Researcher: The target is the cell division protein ZapA from Helicobacter, and the binder is an antibody Fv.

Target sequence: MAQESLEIALNGKRYTISLDPLCDEVRAELKTLFMQEVEPLTLLKLYITKAQEYALICKSLENLYKSLESADNLPQQSVQIEALGNML

Starting design: VH: QVQLEQSGAEVKKPGSSVKVSCKASGPTLTYQYDSWVRQAPGQGLEWMGRINPGFGYANYAQKFQGRVTFTADKSTATSYMELRSLKSEDTAVYYCARGYYPTSPFAMAVWGLGTTVTVSS VL: DIVMTQSPLSLPVIPGEPASISCRSSQSLEGLDLLYDVDWYLQKPGQSPQLLIYLDSKRASGVPDRFSGSGSGTDFTLTISRVEAEDVGVYYCLQSHLFLTNTFGGGTKLEIK

What is the site like?

Modeller: It is a mostly helical stretch from Glu25 to Ile57, mixing charged and hydrophobic side chains, with a loop from Gln36 to Glu39. All structures and binding effects here are computed, not measured. Numbering runs sequentially along each chain, not by an antibody scheme.

Researcher: What comes of mutating VH Gly54 to Tyr, Thr103 to Asn and Pro105 to Leu?

Modeller: The variant is predicted to bind more tightly than the start, which has no reliable pose, and all three mutations are kept. In CDR-H3, VH Asn103 hydrogen-bonds to target Thr42 and the backbone of Glu37 and Glu39, a natural role for an amide. VH Leu105 grazes target Leu46, and VH Tyr54 makes no steady contact. Their contributions cannot be separated.

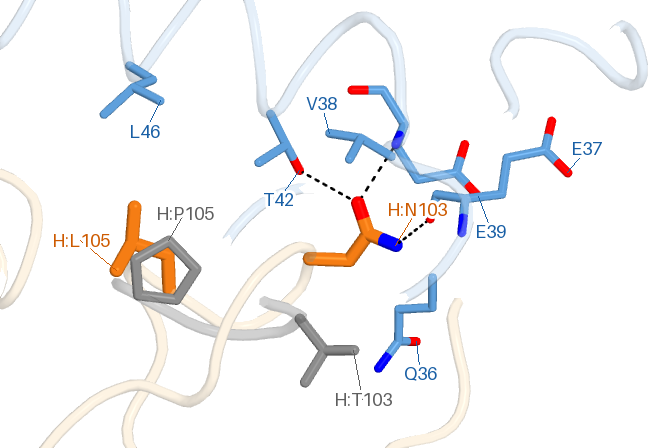
VH Thr103 to Asn and Pro105 to Leu near target Glu37, Glu39, Thr42 and Leu46, with old side chains gray, new ones orange and target residues blue. Dashes in these pictures mark polar contacts in a single prediction; the text goes by what most predictions agree on, which may be fewer bonds.

Researcher: What about VH Asn52 to Arg with VL Phe99 to His?

Modeller: Predicted affinity falls below that of the best design so far, so neither is kept. VH Asn52 hydrogen-bonds to target Glu53, and VL Phe99, in CDR-L3, rests against target Ile48 and Gln52. The variant cannot be placed reliably, so what replaces those contacts is unknown.

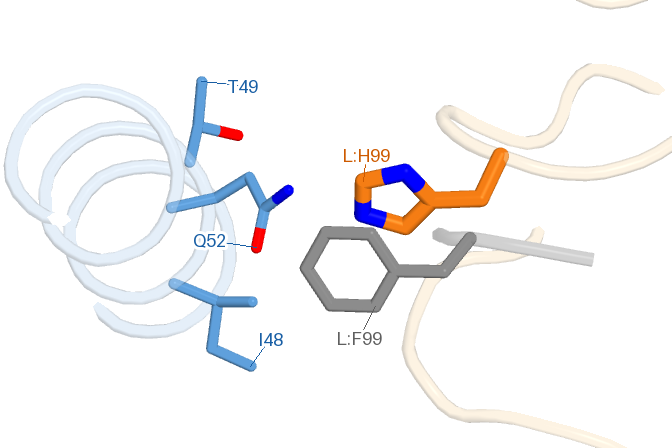
VL Phe99 to His beside target Ile48, Thr49 and Gln52.

Researcher: And VH Leu29 to Phe with Tyr31 to Val, in CDR-H1?

Modeller: Predicted affinity is about the same, and the variant is set aside. VH Phe29 covers target Glu29 and Thr32 as leucine does. VH Val31 still meets target Leu46 and Lys50 but lacks tyrosine's hydrogen bonds to the backbone of target Glu29 and Leu33. New packing between VH Leu105 and target Leu46 may compensate.

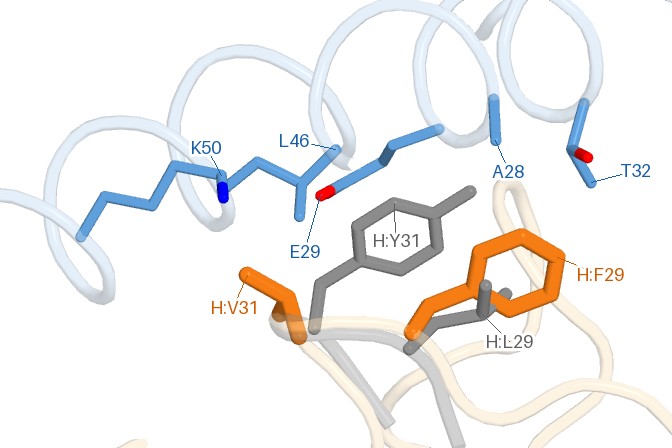
VH Tyr31 to Val and Leu29 to Phe near target Glu29, Thr32, Leu46 and Lys50, with the old binder overlaid on the new pose.

Researcher: How do VH Thr30 to Ser and Pro102 to Ala fare?

Modeller: Predicted affinity is essentially unchanged, and neither is adopted. VH Ser30 retains a hydroxyl and the hydrogen bonds to target Glu29 and Lys50. VH Ala102 loses target Gln36 but still touches Leu33 and Val38, so the smaller residues seem to preserve what matters.

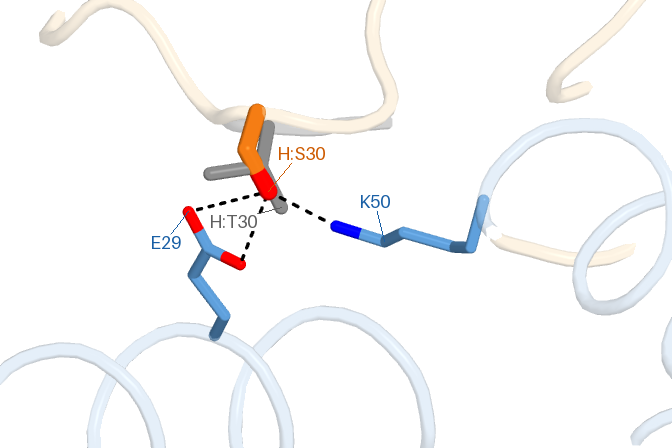
VH Thr30 to Ser beside target Glu29 and Lys50.

Researcher: What of VH Leu29 to Val, Tyr31 to Trp and Phe106 to Leu?

Modeller: This variant is predicted to bind more weakly and is dropped. The original residues span target Glu29, Thr32, Leu33 and the helix around Leu46, where VH Phe106 also touches Lys45 and Thr49. With no trustworthy pose for the variant, the cause stays open.

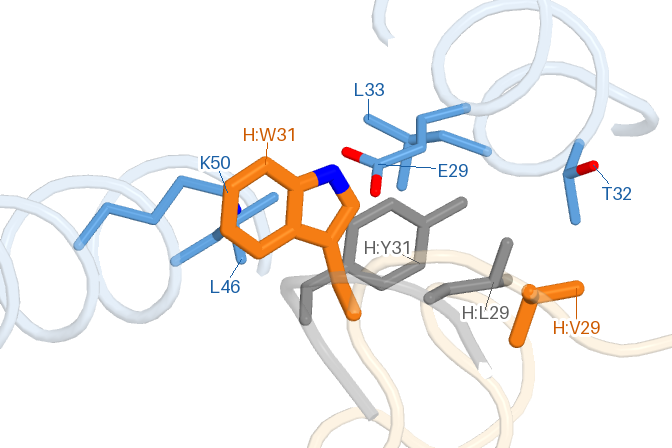
VH Tyr31 to Trp and Leu29 to Val, overlaid on the earlier design's pose, near target Glu29, Thr32, Leu33 and Leu46.

Researcher: Suppose VH Thr30 to Ser comes with Tyr57 to Leu?

Modeller: Predicted affinity rises, and both are carried forward. In CDR-H2, VH Tyr57 lies against target Glu53, Leu56 and Ile57, whereas leucine retains only Glu53. VH Ser30 here merely brushes target Glu29 and Lys50, which threonine hydrogen-bonds to. These thinner contacts do not explain the gain.

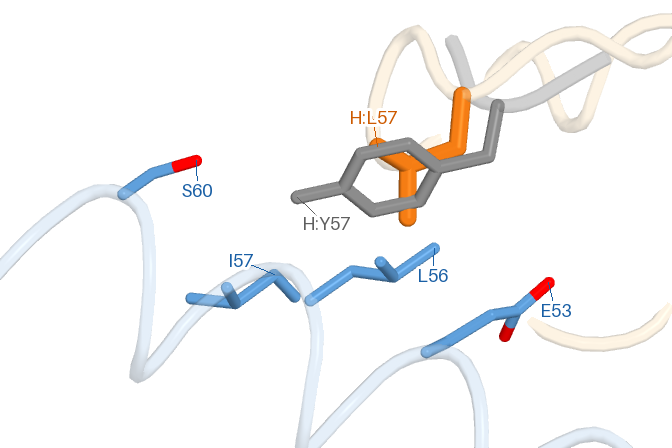
VH Tyr57 to Leu beside target Glu53, Leu56, Ile57 and Ser60.

Researcher: What about VH Phe55 to His and Tyr101 to Pro?

Modeller: The pair is predicted to improve binding and joins the best design so far. VH His55 keeps phenylalanine's contact with target Ile57 and adds a hydrogen bond to Glu53, so a polar ring plausibly suits this mixed surface. VH Pro101 skims target Thr32, where tyrosine has no steady partner, and VH Pro102 regains target Gln36. Either mutation could be responsible.

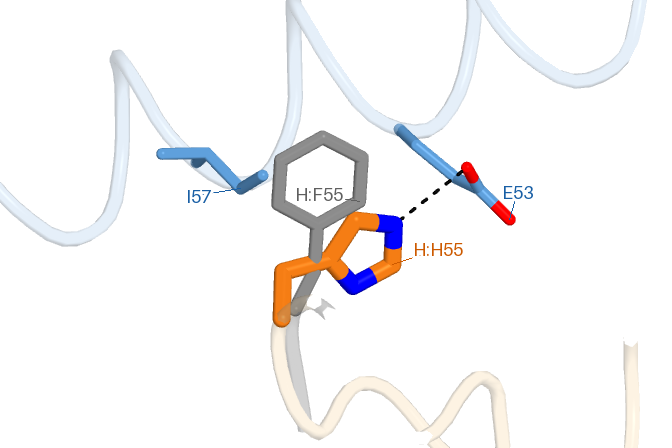
VH Phe55 to His beside target Glu53 and Ile57.

Researcher: And VH Tyr31 to Asn with VL Phe99 to Tyr?

Modeller: Predicted affinity is lower, so both are discarded. VH Asn31 only grazes target Glu29, Leu33, Leu46 and Lys50, where tyrosine fits closely. VL Tyr99 gives up most of phenylalanine's contact with target Ile48, Thr49 and Gln52. The binder shifts, and VH Lys74 loses its salt bridge to target Glu25. Looser packing is a likely cause.

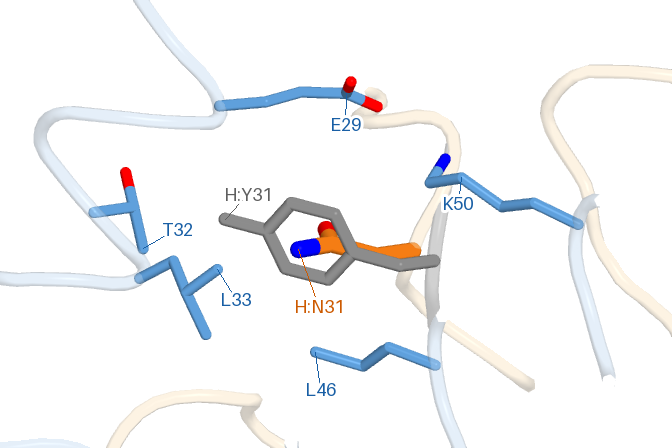
VH Tyr31 to Asn among target Glu29, Leu33, Leu46 and Lys50.

Researcher: What if VH Leu57 goes back to Tyr, and Asn103 to Thr?

Modeller: The reversions are predicted to impair binding and are not kept. VH Tyr57 trades target Glu53 for Leu56 and a hydrogen bond to Ser60. VH Thr103 just reaches target Gln36, without asparagine's bonds to the loop backbone. That loss may matter, though neither mutation is isolated.

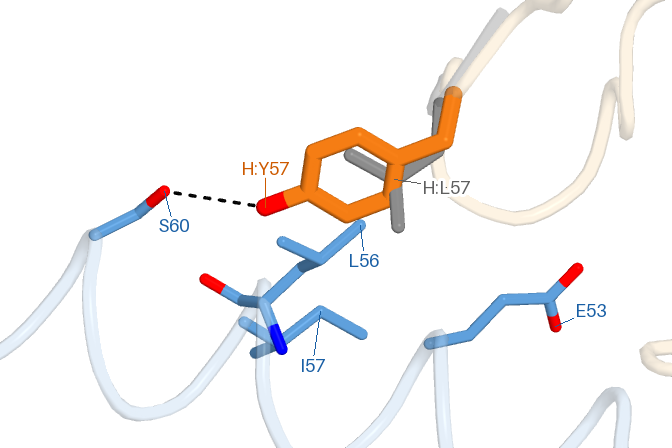
VH Leu57 to Tyr beside target Glu53, Leu56, Ile57 and Ser60.

Researcher: How do VH Asn52 to Arg and VL Phe99 to His behave in this background?

Modeller: Predicted affinity falls sharply, and the pair is rejected again. VH Arg52 turns a faint contact with target Glu53 into a salt bridge, but VL His99 scarcely meets target Ile48 and leaves Thr49 and Gln52. The bridge from VH Lys74 to target Glu25 also breaks. The new charge pair apparently cannot offset these losses.

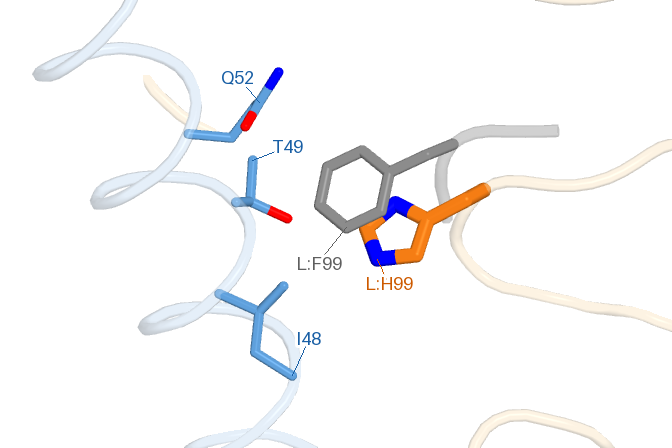
VL Phe99 to His near target Ile48, Thr49 and Gln52.

Researcher: What follows from VH Ser30 to Ile, Leu57 to Val and Phe106 to Met?

Modeller: The variant is predicted to bind much more weakly and is dropped. In the best design so far, VH Ser30 hydrogen-bonds to target Glu29 and Lys50; isoleucine has no hydroxyl and sits against Glu25 and Val26 instead. VH Met106 leaves target Lys45 and Leu46 for Thr49, while VH Val57 keeps leucine's partners. The pose moves and VH Tyr31 loses its bonds to the target backbone, suggesting wider disruption.

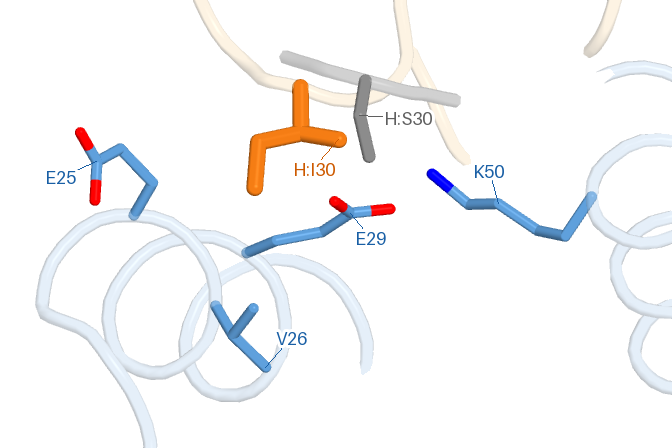
VH Ser30 to Ile near target Glu25, Val26, Glu29 and Lys50.

Researcher: And VH Leu29 to Arg with Tyr54 to Pro?

Modeller: Predicted affinity is far lower, and neither is retained. VH Arg29 meets target Thr32 more fully than leucine does. However, VH Tyr54 by now hydrogen-bonds to target Glu25, and proline offers no steady contact. Hydrogen bonds from VH Ser30 and Tyr31 also break, so the cost may extend into CDR-H1.

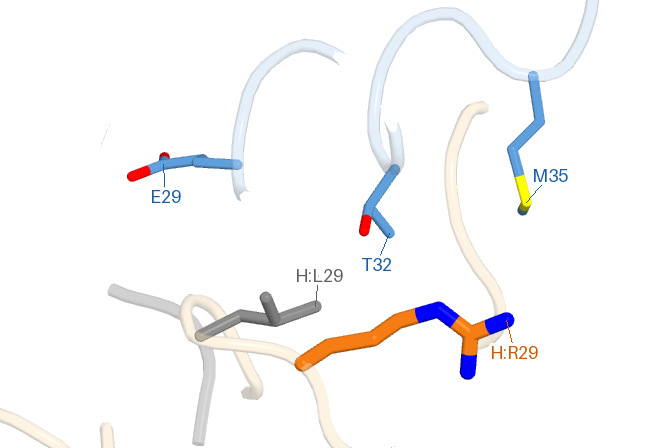
VH Leu29 to Arg beside target Glu29, Thr32 and Met35.

Researcher: What about VH Pro102 to His and Phe106 to Glu?

Modeller: They are predicted to impair binding greatly and are discarded. VH His102 keeps target Gln36 but loses the hydrophobic Leu33 and Val38. VH Glu106 forms a salt bridge with target Lys45 but gives up Leu46, and VH Asn103 loses its bonds to the loop backbone. Polar replacements seem poorly suited to this nonpolar patch.

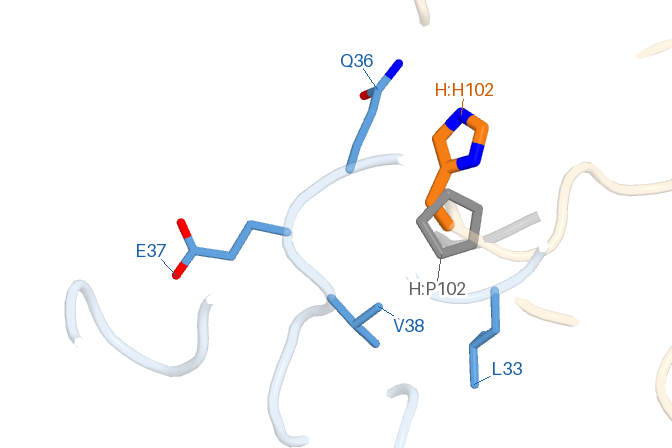
VH Pro102 to His near target Leu33, Gln36, Glu37 and Val38.

Researcher: How about VH Leu29 to His and Tyr33 to Lys, with VL Leu34 to Ile?

Modeller: Predicted affinity is higher, and all three are kept. Where leucine makes glancing contact, VH His29 settles against target Ala28, Glu29 and Thr32, hydrogen-bonding to the threonine. VH Lys33 replaces tyrosine's hydrogen bond to target Glu53 with a salt bridge. These gains may outweigh the losses: VL Ile34 leaves target Leu41 and Leu44, and VH Tyr31 no longer bonds to the target backbone.

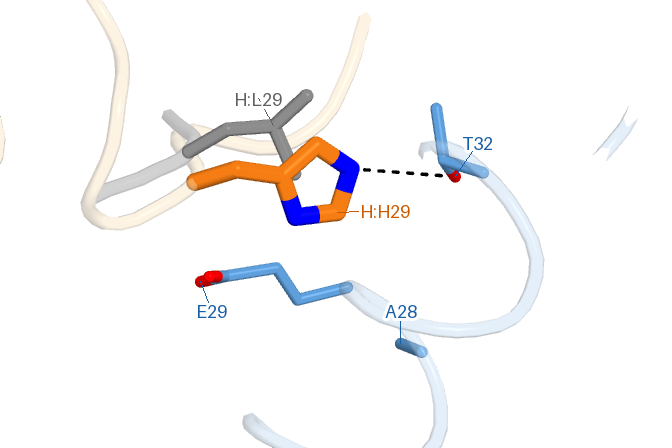
VH Leu29 to His beside target Ala28, Glu29 and Thr32.

Researcher: And VH Thr28 to Ile, Lys33 to Tyr and Leu57 to Phe?

Modeller: Predicted affinity falls, so none is adopted. VH position 28 has no steady contact either way, and VH Phe57 touches the same residues as leucine. VH Tyr33 regains target Thr49 but reduces the salt bridge with Glu53 to a hydrogen bond. That fits a preference for lysine without proving it.

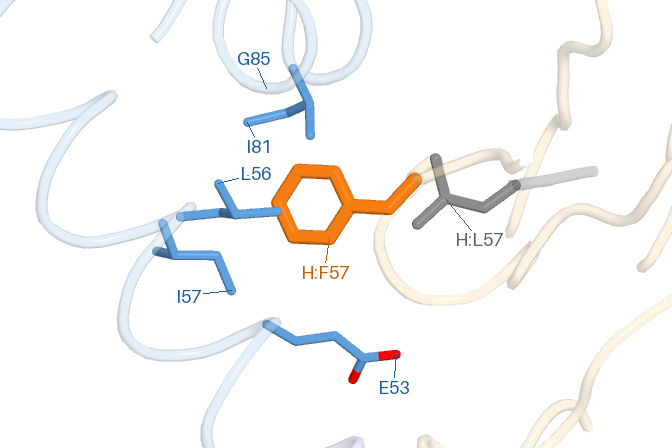
VH Leu57 to Phe near target Glu53, Leu56, Ile57 and Ile81.

Researcher: Which design is best overall?

Modeller: It carries VH His29, Ser30, Lys33, Tyr54, His55, Leu57, Pro101, Asn103 and Leu105, plus VL Ile34. It is predicted to bind far more tightly than the start, with a confidently modelled interface.

Final design: VH: QVQLEQSGAEVKKPGSSVKVSCKASGPTHSYQKDSWVRQAPGQGLEWMGRINPYHGLANYAQKFQGRVTFTADKSTATSYMELRSLKSEDTAVYYCARGYPPNSLFAMAVWGLGTTVTVSS VL: DIVMTQSPLSLPVIPGEPASISCRSSQSLEGLDILYDVDWYLQKPGQSPQLLIYLDSKRASGVPDRFSGSGSGTDFTLTISRVEAEDVGVYYCLQSHLFLTNTFGGGTKLEIK

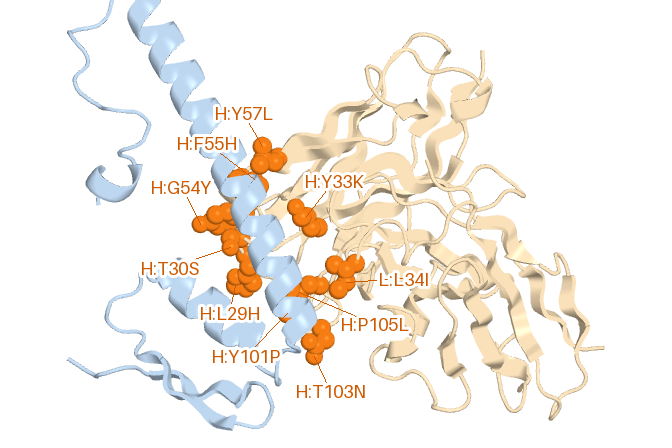
The final complex, with the target pale blue, the binder pale orange and side chains that differ from the start as orange spheres.

Researcher: So what does this target want from a binder?

Modeller: The predictions favor hydrogen-bond donors and positive charges facing its glutamates: VH Lys33, Asn52 and His55 at target Glu53, VH Tyr54 and Lys74 at target Glu25, and a small hydroxyl residue at VH 30 for target Glu29 and Lys50. They also favor a polar ring at VH 29 for target Thr32, and an amide at VH 103 for the loop backbone.

Between these, they favor nonpolar packing: tyrosine or valine at VH 31 and phenylalanine at VH 106 on target Leu46, proline or alanine at VH 102 on target Leu33 and Val38, and phenylalanine at VL 99 on target Ile48. They disfavor more polar replacements at those positions, even in variants that gain a salt bridge, as well as isoleucine at VH 30 and proline at VH 54. Because the mutations come in groups, each single-position preference remains an inference.